# Tuning an antibody Fv against the anti-adapter protein IraM

The target, IraM from Siccibacter: MHWDITEMLASPTTGTAFALAVSPKGFKVILWYKGSYFLRPDNNIFTSSIGLLVNNQPRDIDVIHLFPYSAAFWQTTKAGAQCPGNEQPHLEQCSRSSACQFDLCPYGIEK

The starting antibody Fv: VH: QVQLVQSGAEVKKPGASVKVSCKAFGYTFTTFAIHWVRQAPGQGLEWVGWIRPKTGDTNYAQKFQGRVTMTRDTSISTAYMELSRLRSDDTAVYYCARGVFLDGDLDIWGQGTMVTVSS VL: DIQMTQSPSSVSASVGDRVTIACRASESIQFFVNWYQQRPGKAPQLLIYAADDLESGVPSRFSGSGSGTDFTLTINSLQPEDFATYYCQQYLGMKLTFGGGTKLEIK

Folding the sequences together gives this model.
Amino acid sequence: MHWDITEMLASPTTGTAFALAVSPKGFKVILWYKGSYFLRPDNNIFTSSIGLLVNNQPRDIDVIHLFPYSAAFWQTTKAGAQCPGNEQPHLEQCSRSSACQFDLCPYGIEK
Amino acid sequence: QVQLVQSGAEVKKPGASVKVSCKAFGYTFTTFAIHWVRQAPGQGLEWVGWIRPKTGDTNYAQKFQGRVTMTRDTSISTAYMELSRLRSDDTAVYYCARGVFLDGDLDIWGQGTMVTVSS
Amino acid sequence: DIQMTQSPSSVSASVGDRVTIACRASESIQFFVNWYQQRPGKAPQLLIYAADDLESGVPSRFSGSGSGTDFTLTINSLQPEDFATYYCQQYLGMKLTFGGGTKLEIK
Repeated sequence: MHWDITEMLASPTTGTAFALAVSPKGFKVILWYKGSYFLRPDNNIFTSSIGLLVNNQPRDIDVIHLFPYSAAFWQTTKAGAQCPGNEQPHLEQCSRSSACQFDLCPYGIEK
Repeated sequence: QVQLVQSGAEVKKPGASVKVSCKAFGYTFTTFAIHWVRQAPGQGLEWVGWIRPKTGDTNYAQKFQGRVTMTRDTSISTAYMELSRLRSDDTAVYYCARGVFLDGDLDIWGQGTMVTVSS
Repeated sequence: DIQMTQSPSSVSASVGDRVTIACRASESIQFFVNWYQQRPGKAPQLLIYAADDLESGVPSRFSGSGSGTDFTLTINSLQPEDFATYYCQQYLGMKLTFGGGTKLEIK
């Protein structure tokens, strides 16, 4: 089964990320994951014989959990994460004052 | 061809342990979860747990927590399930199965390993 | 844990009959349901995934339906090879639970 990614969130306190994935049937799930690759809107993901593919390429993604979509859960996670990129993904410079567990920003924003 | 091949039948006494092996062929072993599912004679399927071969992470059904240990050796593409403190109601066929990572589909199954626990 | 209640536990039918098997989850599992066929003495085989998608090579006489808590497997025009036991399975939250099974016997 393939899934289309429509939204992303970063959790700088844990170094983990969330993606909103839509199935071919239009149902929504939340992927909680870690790894060196960060899922983005318009990514397509698929499990193959050589691993989890993102736009037909294997990527370093470890899925921690799969949740049914809840708008309340999504908004609570977004607010609690306190990552400037979650609100403003195109910032040139990150405004977070606390330590961030990401070596490279999931949004590509300069620290 | 994609397949899972299990170790042979085991006969054990109550209180012993058993370790069943599951060797993967024809795919990249580290990219799929390996699930263990058992079936007592004349009974239904019962999920025991899974292991993620890439990381060694495990997830066990509550019923087996504290008695089951799942491991793997990625160098020989082999998963293991060890069940300790055996009792007669652990008599079952034990299957390994490949889980499709995001969908939880068990698309490839081993042939099964009969474990008999008798006094 | 999410419980899967499968009914009936057995059914007798004739070749050519239509058979429907039900599965109910203890809480909403959206479409995260698979169905398996197990012939006597064999390992189970995946028939249907994601509630209603046929696995490759599965005959079109098999169909799945449902979402939320109530799911069905339907076999149209039963064939001799379809006499087997059928299991539903949920996978929400990356823990699996099987239904109790439905044994389909020749009348």

The site consists mostly of strands. VL covers a largely hydrophobic patch around target W3, F27 and L66, with K25 at its edge, while VH meets the region from T47 to V63. Binder residues always carry a VH or VL label, and numbering is sequential along each chain rather than by an antibody scheme.

All structures and binding outcomes here come from computation, not measurement. Each step mutates the template, meaning the best design so far.

## The VL side of the hydrophobic patch

Step 1. What does VL F31->M do in CDR-L1?

Result: The design ranks worse, and the template stays. VL F31 rests against target M1, W3, S23, K25 and F27. Methionine is also hydrophobic but may be a poor substitute for a broad ring. The variant has no reliable pose in which to check this.

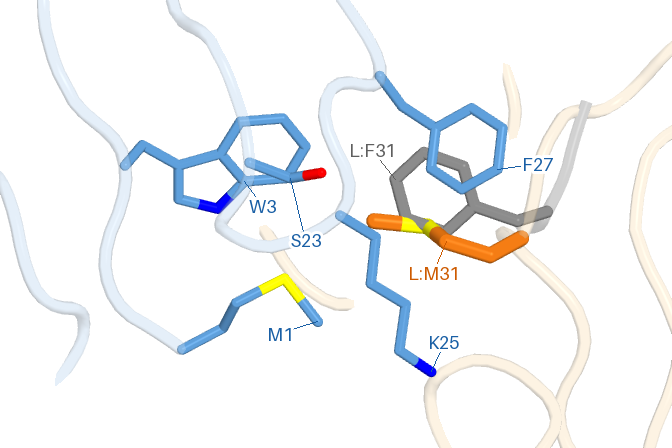
VL F31->M by target M1, W3, S23, K25 and F27, with the old side chain gray, the new one orange and target residues blue. The close-ups each come from a single predicted structure, whose polar contacts are dashed; the text goes by what most predictions agree on, which may be fewer bonds.

Step 2. How does a charge fare there, with VL F31->E?

Result: Predicted affinity decreases sharply, so VL F31 stays. The new contacts are uncertain, but placing a carboxylate among target M1, W3 and F27 is probably costly, even with K25 nearby.

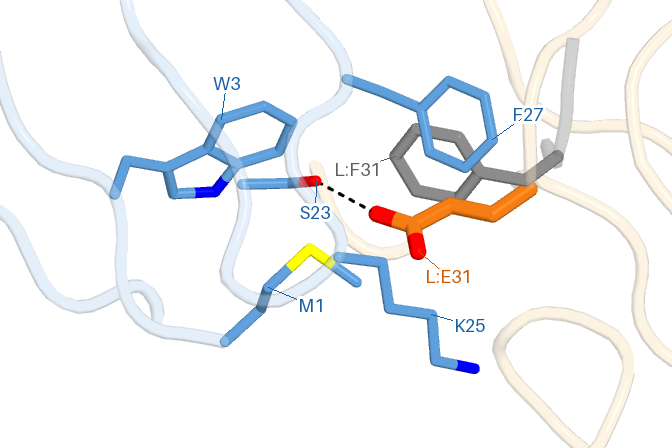
VL F31->E with target M1, W3, S23, K25 and F27.

Step 3. What about VL M94->V in CDR-L3?

Result: It ranks far worse and is dropped. The methionine lies against target H65 and L66. A short, branched valine may not reach them, though the variant cannot be placed with confidence.

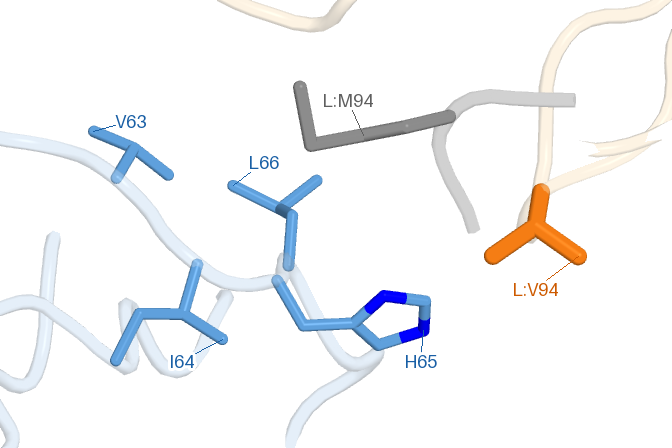
VL M94->V beside target V63, I64, H65 and L66.

## CDR-H3 and the rim of the site

Step 4. What happens with VH L102->K + VH D103->E in CDR-H3?

Result: The pair ranks far worse and is discarded. In the template, VH L102 contacts target L31, I45 and L52, and VH D103 touches M1. A lysine in that nonpolar setting is the likelier problem, but the pose is unresolved and neither mutation is tested alone.

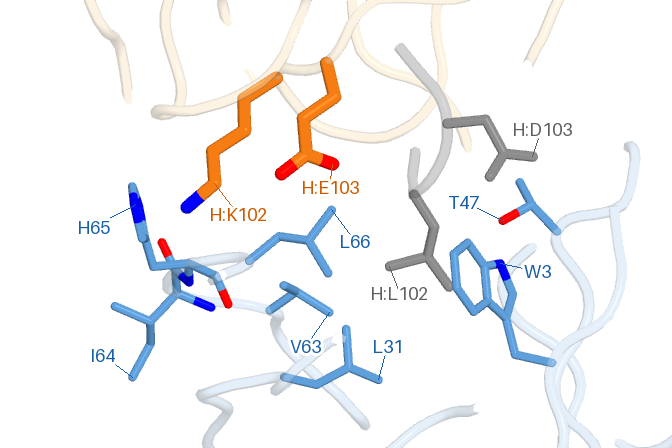
VH L102->K + VH D103->E laid onto the earlier design's pose, near target W3, L31, T47 and V63 to L66.

Step 5. Does VH T31->N in CDR-H1 make a difference?

Result: Predicted affinity decreases, and the threonine remains. It sits against target G51 in a loop. With no dependable structure for the asparagine variant, contacts cannot explain the loss.

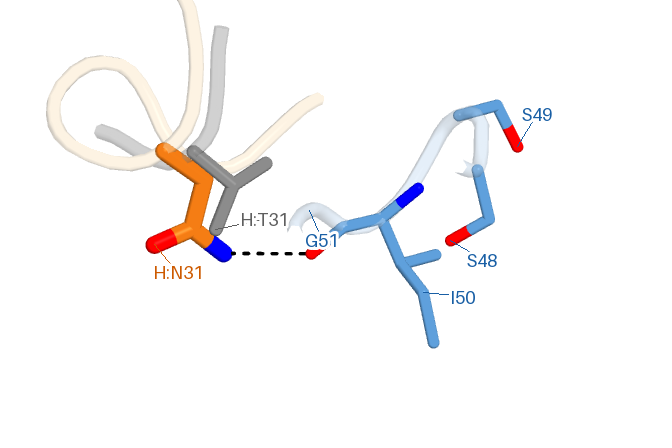
VH T31->N beside target S48, S49, I50 and G51.

Step 6. What comes of VL D52->Y in CDR-L2?

Result: This variant ranks worse and is set aside. VL D52 forms a salt bridge with target K25, which neutral tyrosine cannot do. That is a plausible cause, although the tyrosine's position is uncertain.

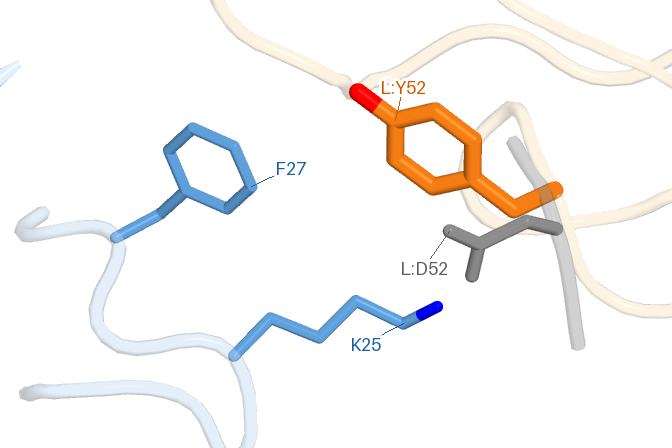
VL D52->Y with target K25 and F27.

Step 7. How does VH F32->L fare in CDR-H1?

Result: It ranks better and becomes the template. Phenylalanine touches target S48 and S49, whereas leucine keeps only S49. Elsewhere, framework residue VL S67 gains contact with target F27, and VL M94 with V63. The smaller side chain may let the whole Fv settle more comfortably.

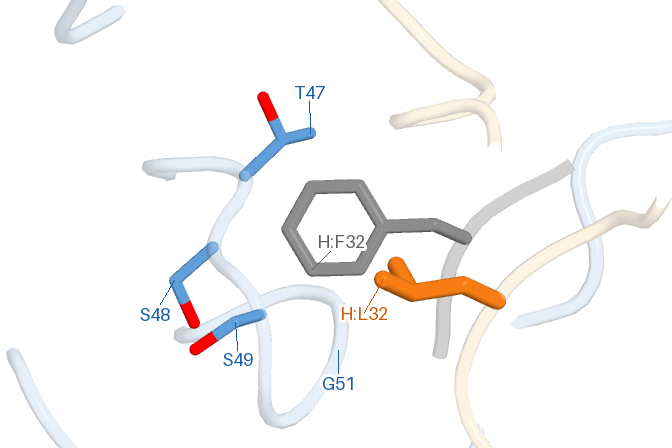
VH F32->L near target T47, S48, S49 and G51.

## Around target V63 and K25

Step 8. What is the effect of VH V100->P + VL M94->L, in CDR-H3 and CDR-L3?

Result: Predicted affinity decreases, and neither is kept. VH V100 leans on target T47, while proline only grazes T47 and S48. VL L94 retains methionine's partners, target V63, H65 and L66, and VH L102 gains V63. Looser packing at T47 could be responsible, but either mutation may contribute.

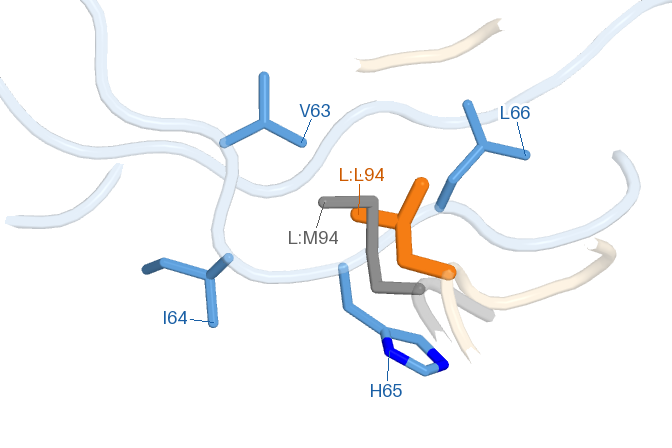
VL M94->L along target V63, I64, H65 and L66.

Step 9. What does VL F31->E do on this template?

Result: The design ranks worse, so the ring stays. Glutamate hydrogen bonds to target S23, forms a salt bridge with K25 and still touches F27, but gives up M1 and W3. VL F32 also loses target L66, and VL D53 loses its bridge to K25. The new polar contacts apparently fail to repay those losses.

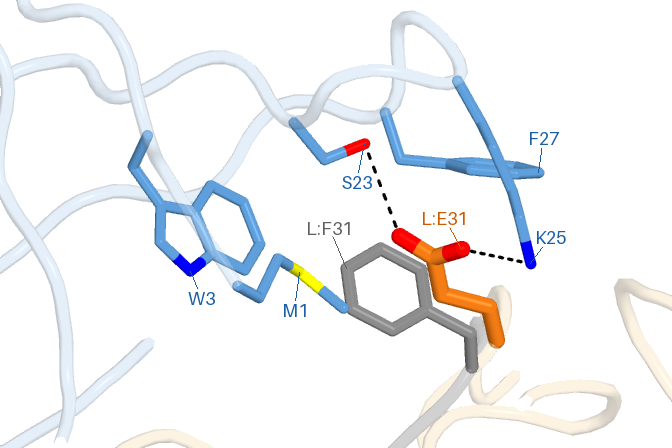
VL F31->E among target M1, W3, S23, K25 and F27.

Step 10. What about VH R52->K in CDR-H2?

Result: The ranking is about the same, and arginine is retained. Both residues hydrogen bond to the backbone of target V63. Lysine adds a salt bridge to target D62, but VH D57 now lies near that same acid, so attraction and repulsion may cancel.

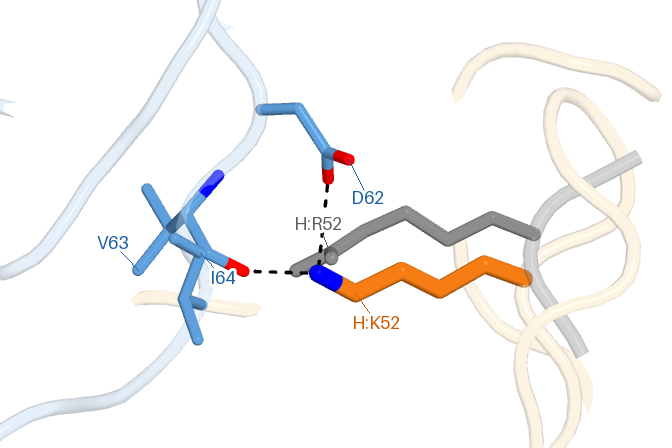
VH R52->K with target D62, V63 and I64.

Step 11. How does VH L102->I compare in CDR-H3?

Result: It ranks worse and is not kept. In this template, leucine reaches target W3, L31, I45 and T47, whereas isoleucine meets T47 and V63. VH R52 gains a salt bridge to target D62 and VH V100 gains S48, seemingly too little to compensate. Branching closer to the backbone probably fits this hydrophobic surface less well.

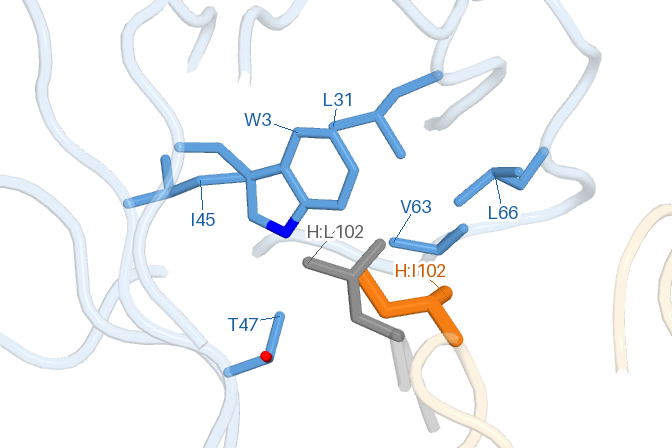
VH L102->I with target W3, L31, I45, T47, V63 and L66.

## The target's T47 to L52 stretch and the F27 patch

Step 12. What happens with VH T31->N + VH V100->P?

Result: Predicted affinity is essentially unchanged, and the template stands. Asparagine keeps threonine's contact with target I50 and shifts its hydrogen bond from the backbone of S49 to that of I50. Proline gives up T47 and merely brushes S48. VH L102 gains target V63 as VH R52 loses its hydrogen bond there, so the exchanges may balance.

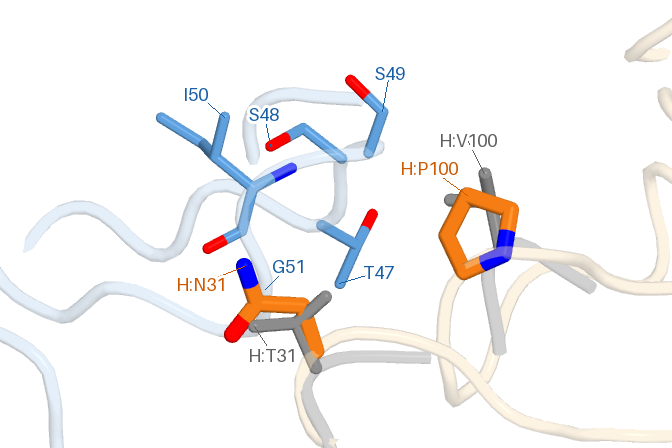
VH T31->N + VH V100->P near target T47 to G51, with the old binder laid onto the new pose.

Step 13. What does VH F101->P do in CDR-H3?

Result: Predicted affinity increases, and the mutation joins the template. The phenylalanine has no consistent target contact at this stage, while proline sits against target T47 and G51. VH V100 moves from target T47 to S48, VH L102 gains V63 and VH D103 gains M1, though VH T31 loses its packing against I50. Proline restricts the backbone and may hold the loop in a shape that suits the site.

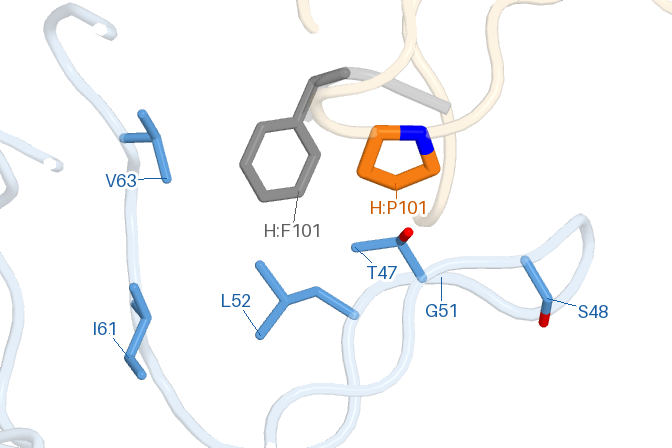
VH F101->P with target T47, S48, G51, L52, I61 and V63.

Step 14. How about VH D103->S + VL Q30->L, in CDR-H3 and CDR-L1?

Result: The pair ranks better, and both carry forward. VL Q30 touches target F27 and hydrogen bonds to the K28 backbone. Leucine forgoes that bond and lies against F27 and P68, a natural setting for a nonpolar side chain. VH S103 only skims target M1, the aspartate's partner, while VL A50 picks up M1 and VH P101 adds L52. Broader hydrophobic packing may explain the gain, but neither mutation can be credited alone.

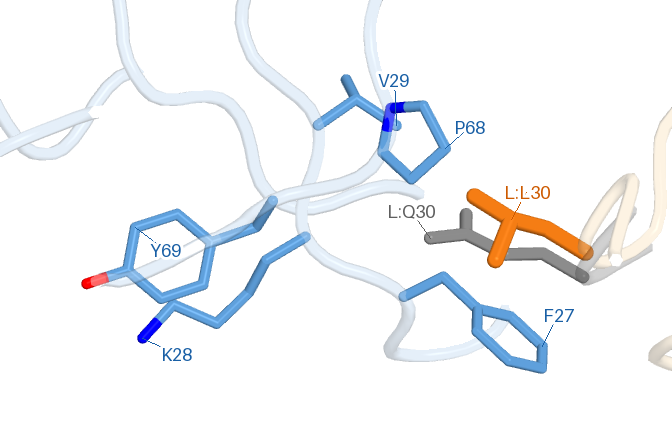
VL Q30->L with target F27, K28, V29, P68 and Y69.

Step 15. What comes of VH V100->P + VL F31->E?

Result: Predicted affinity decreases steeply, and both are dropped. Proline trades valine's packing against target S48 for glancing contact with T47 and S48. Glutamate bridges to target K25 and keeps F27, but loses M1 and S23. VH P101 also loses target T47, and VH L102 loses W3. Steps 2 and 9 point to the glutamate, though the proline may add to the cost.

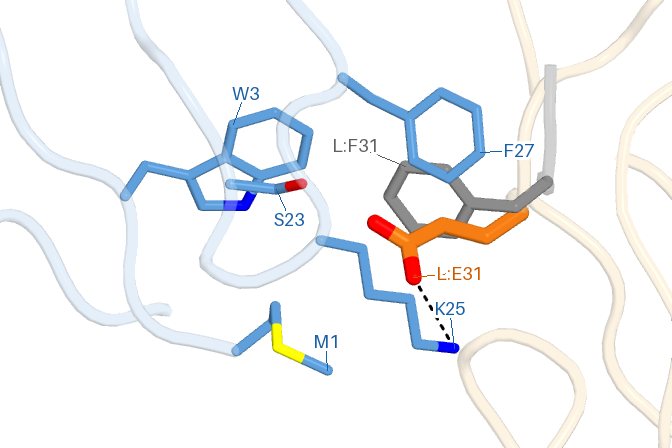
VL F31->E against target M1, W3, S23, K25 and F27.

Step 16. What does VH T31->N do alone on this template?

Result: It ranks about the same, so threonine stays. Threonine hardly reaches target I50 and G51, while asparagine hydrogen bonds to the I50 backbone. Such a bond may do little more than replace one to water. The same mutation ranks worse in step 5, so its effect seems to depend on the template.

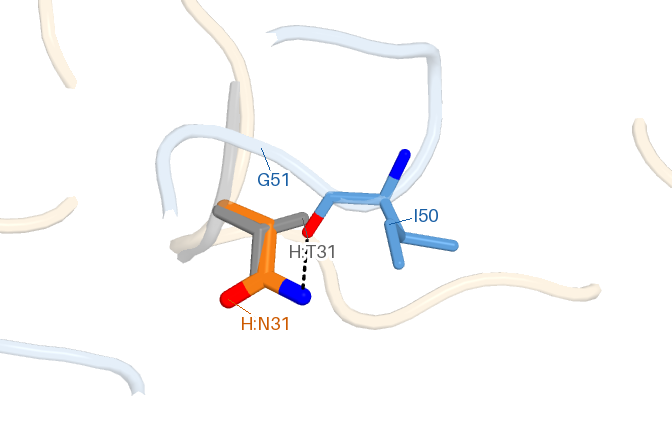
VH T31->N beside target I50 and G51.

## The whole interface

The best design comes from step 14 and carries VH F32->L + VH F101->P + VH D103->S + VL Q30->L. It ranks far better than the start, and its interface is predicted with confidence.

Its sequence: VH: QVQLVQSGAEVKKPGASVKVSCKAFGYTFTTLAIHWVRQAPGQGLEWVGWIRPKTGDTNYAQKFQGRVTMTRDTSISTAYMELSRLRSDDTAVYYCARGVPLSGDLDIWGQGTMVTVSS VL: DIQMTQSPSSVSASVGDRVTIACRASESILFFVNWYQQRPGKAPQLLIYAADDLESGVPSRFSGSGSGTDFTLTINSLQPEDFATYYCQQYLGMKLTFGGGTKLEIK

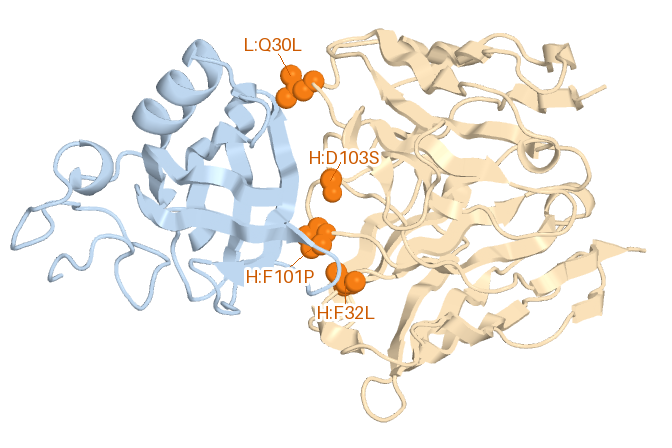
The final complex, with the target pale blue, the binder pale orange and side chains that differ from the start as orange spheres.

Against IraM, the predictions favor closely fitted hydrophobic side chains. They prefer an aromatic ring at VL 31 against target M1 and F27, leucine at VH 102 against W3 and L31, and a long methionine at VL 94 along V63 and H65. VL F32 and VL L92 also cover this surface, though neither is varied. Leucine at VL 30, paired with serine at VH 103, extends the packing around target F27 and P68.

Along target T47 to L52, the models favor leucine at VH 32 and proline at VH 101 over the bulkier phenylalanines. At the rim, they support keeping an acid at VL 52, which pairs with target K25 alongside VL D53.

The predictions argue against glutamate at VL 31, even when it makes a salt bridge, and against beta-branched replacements at VL 94 or VH 102. Lysine at VH 102 and proline at VH 100 appear only in pairs, none of which ranks better. New polar contacts from VH 31 or VH 52 bring no clear gain in predicted affinity, so the hydrophobic fit is the thing to protect first.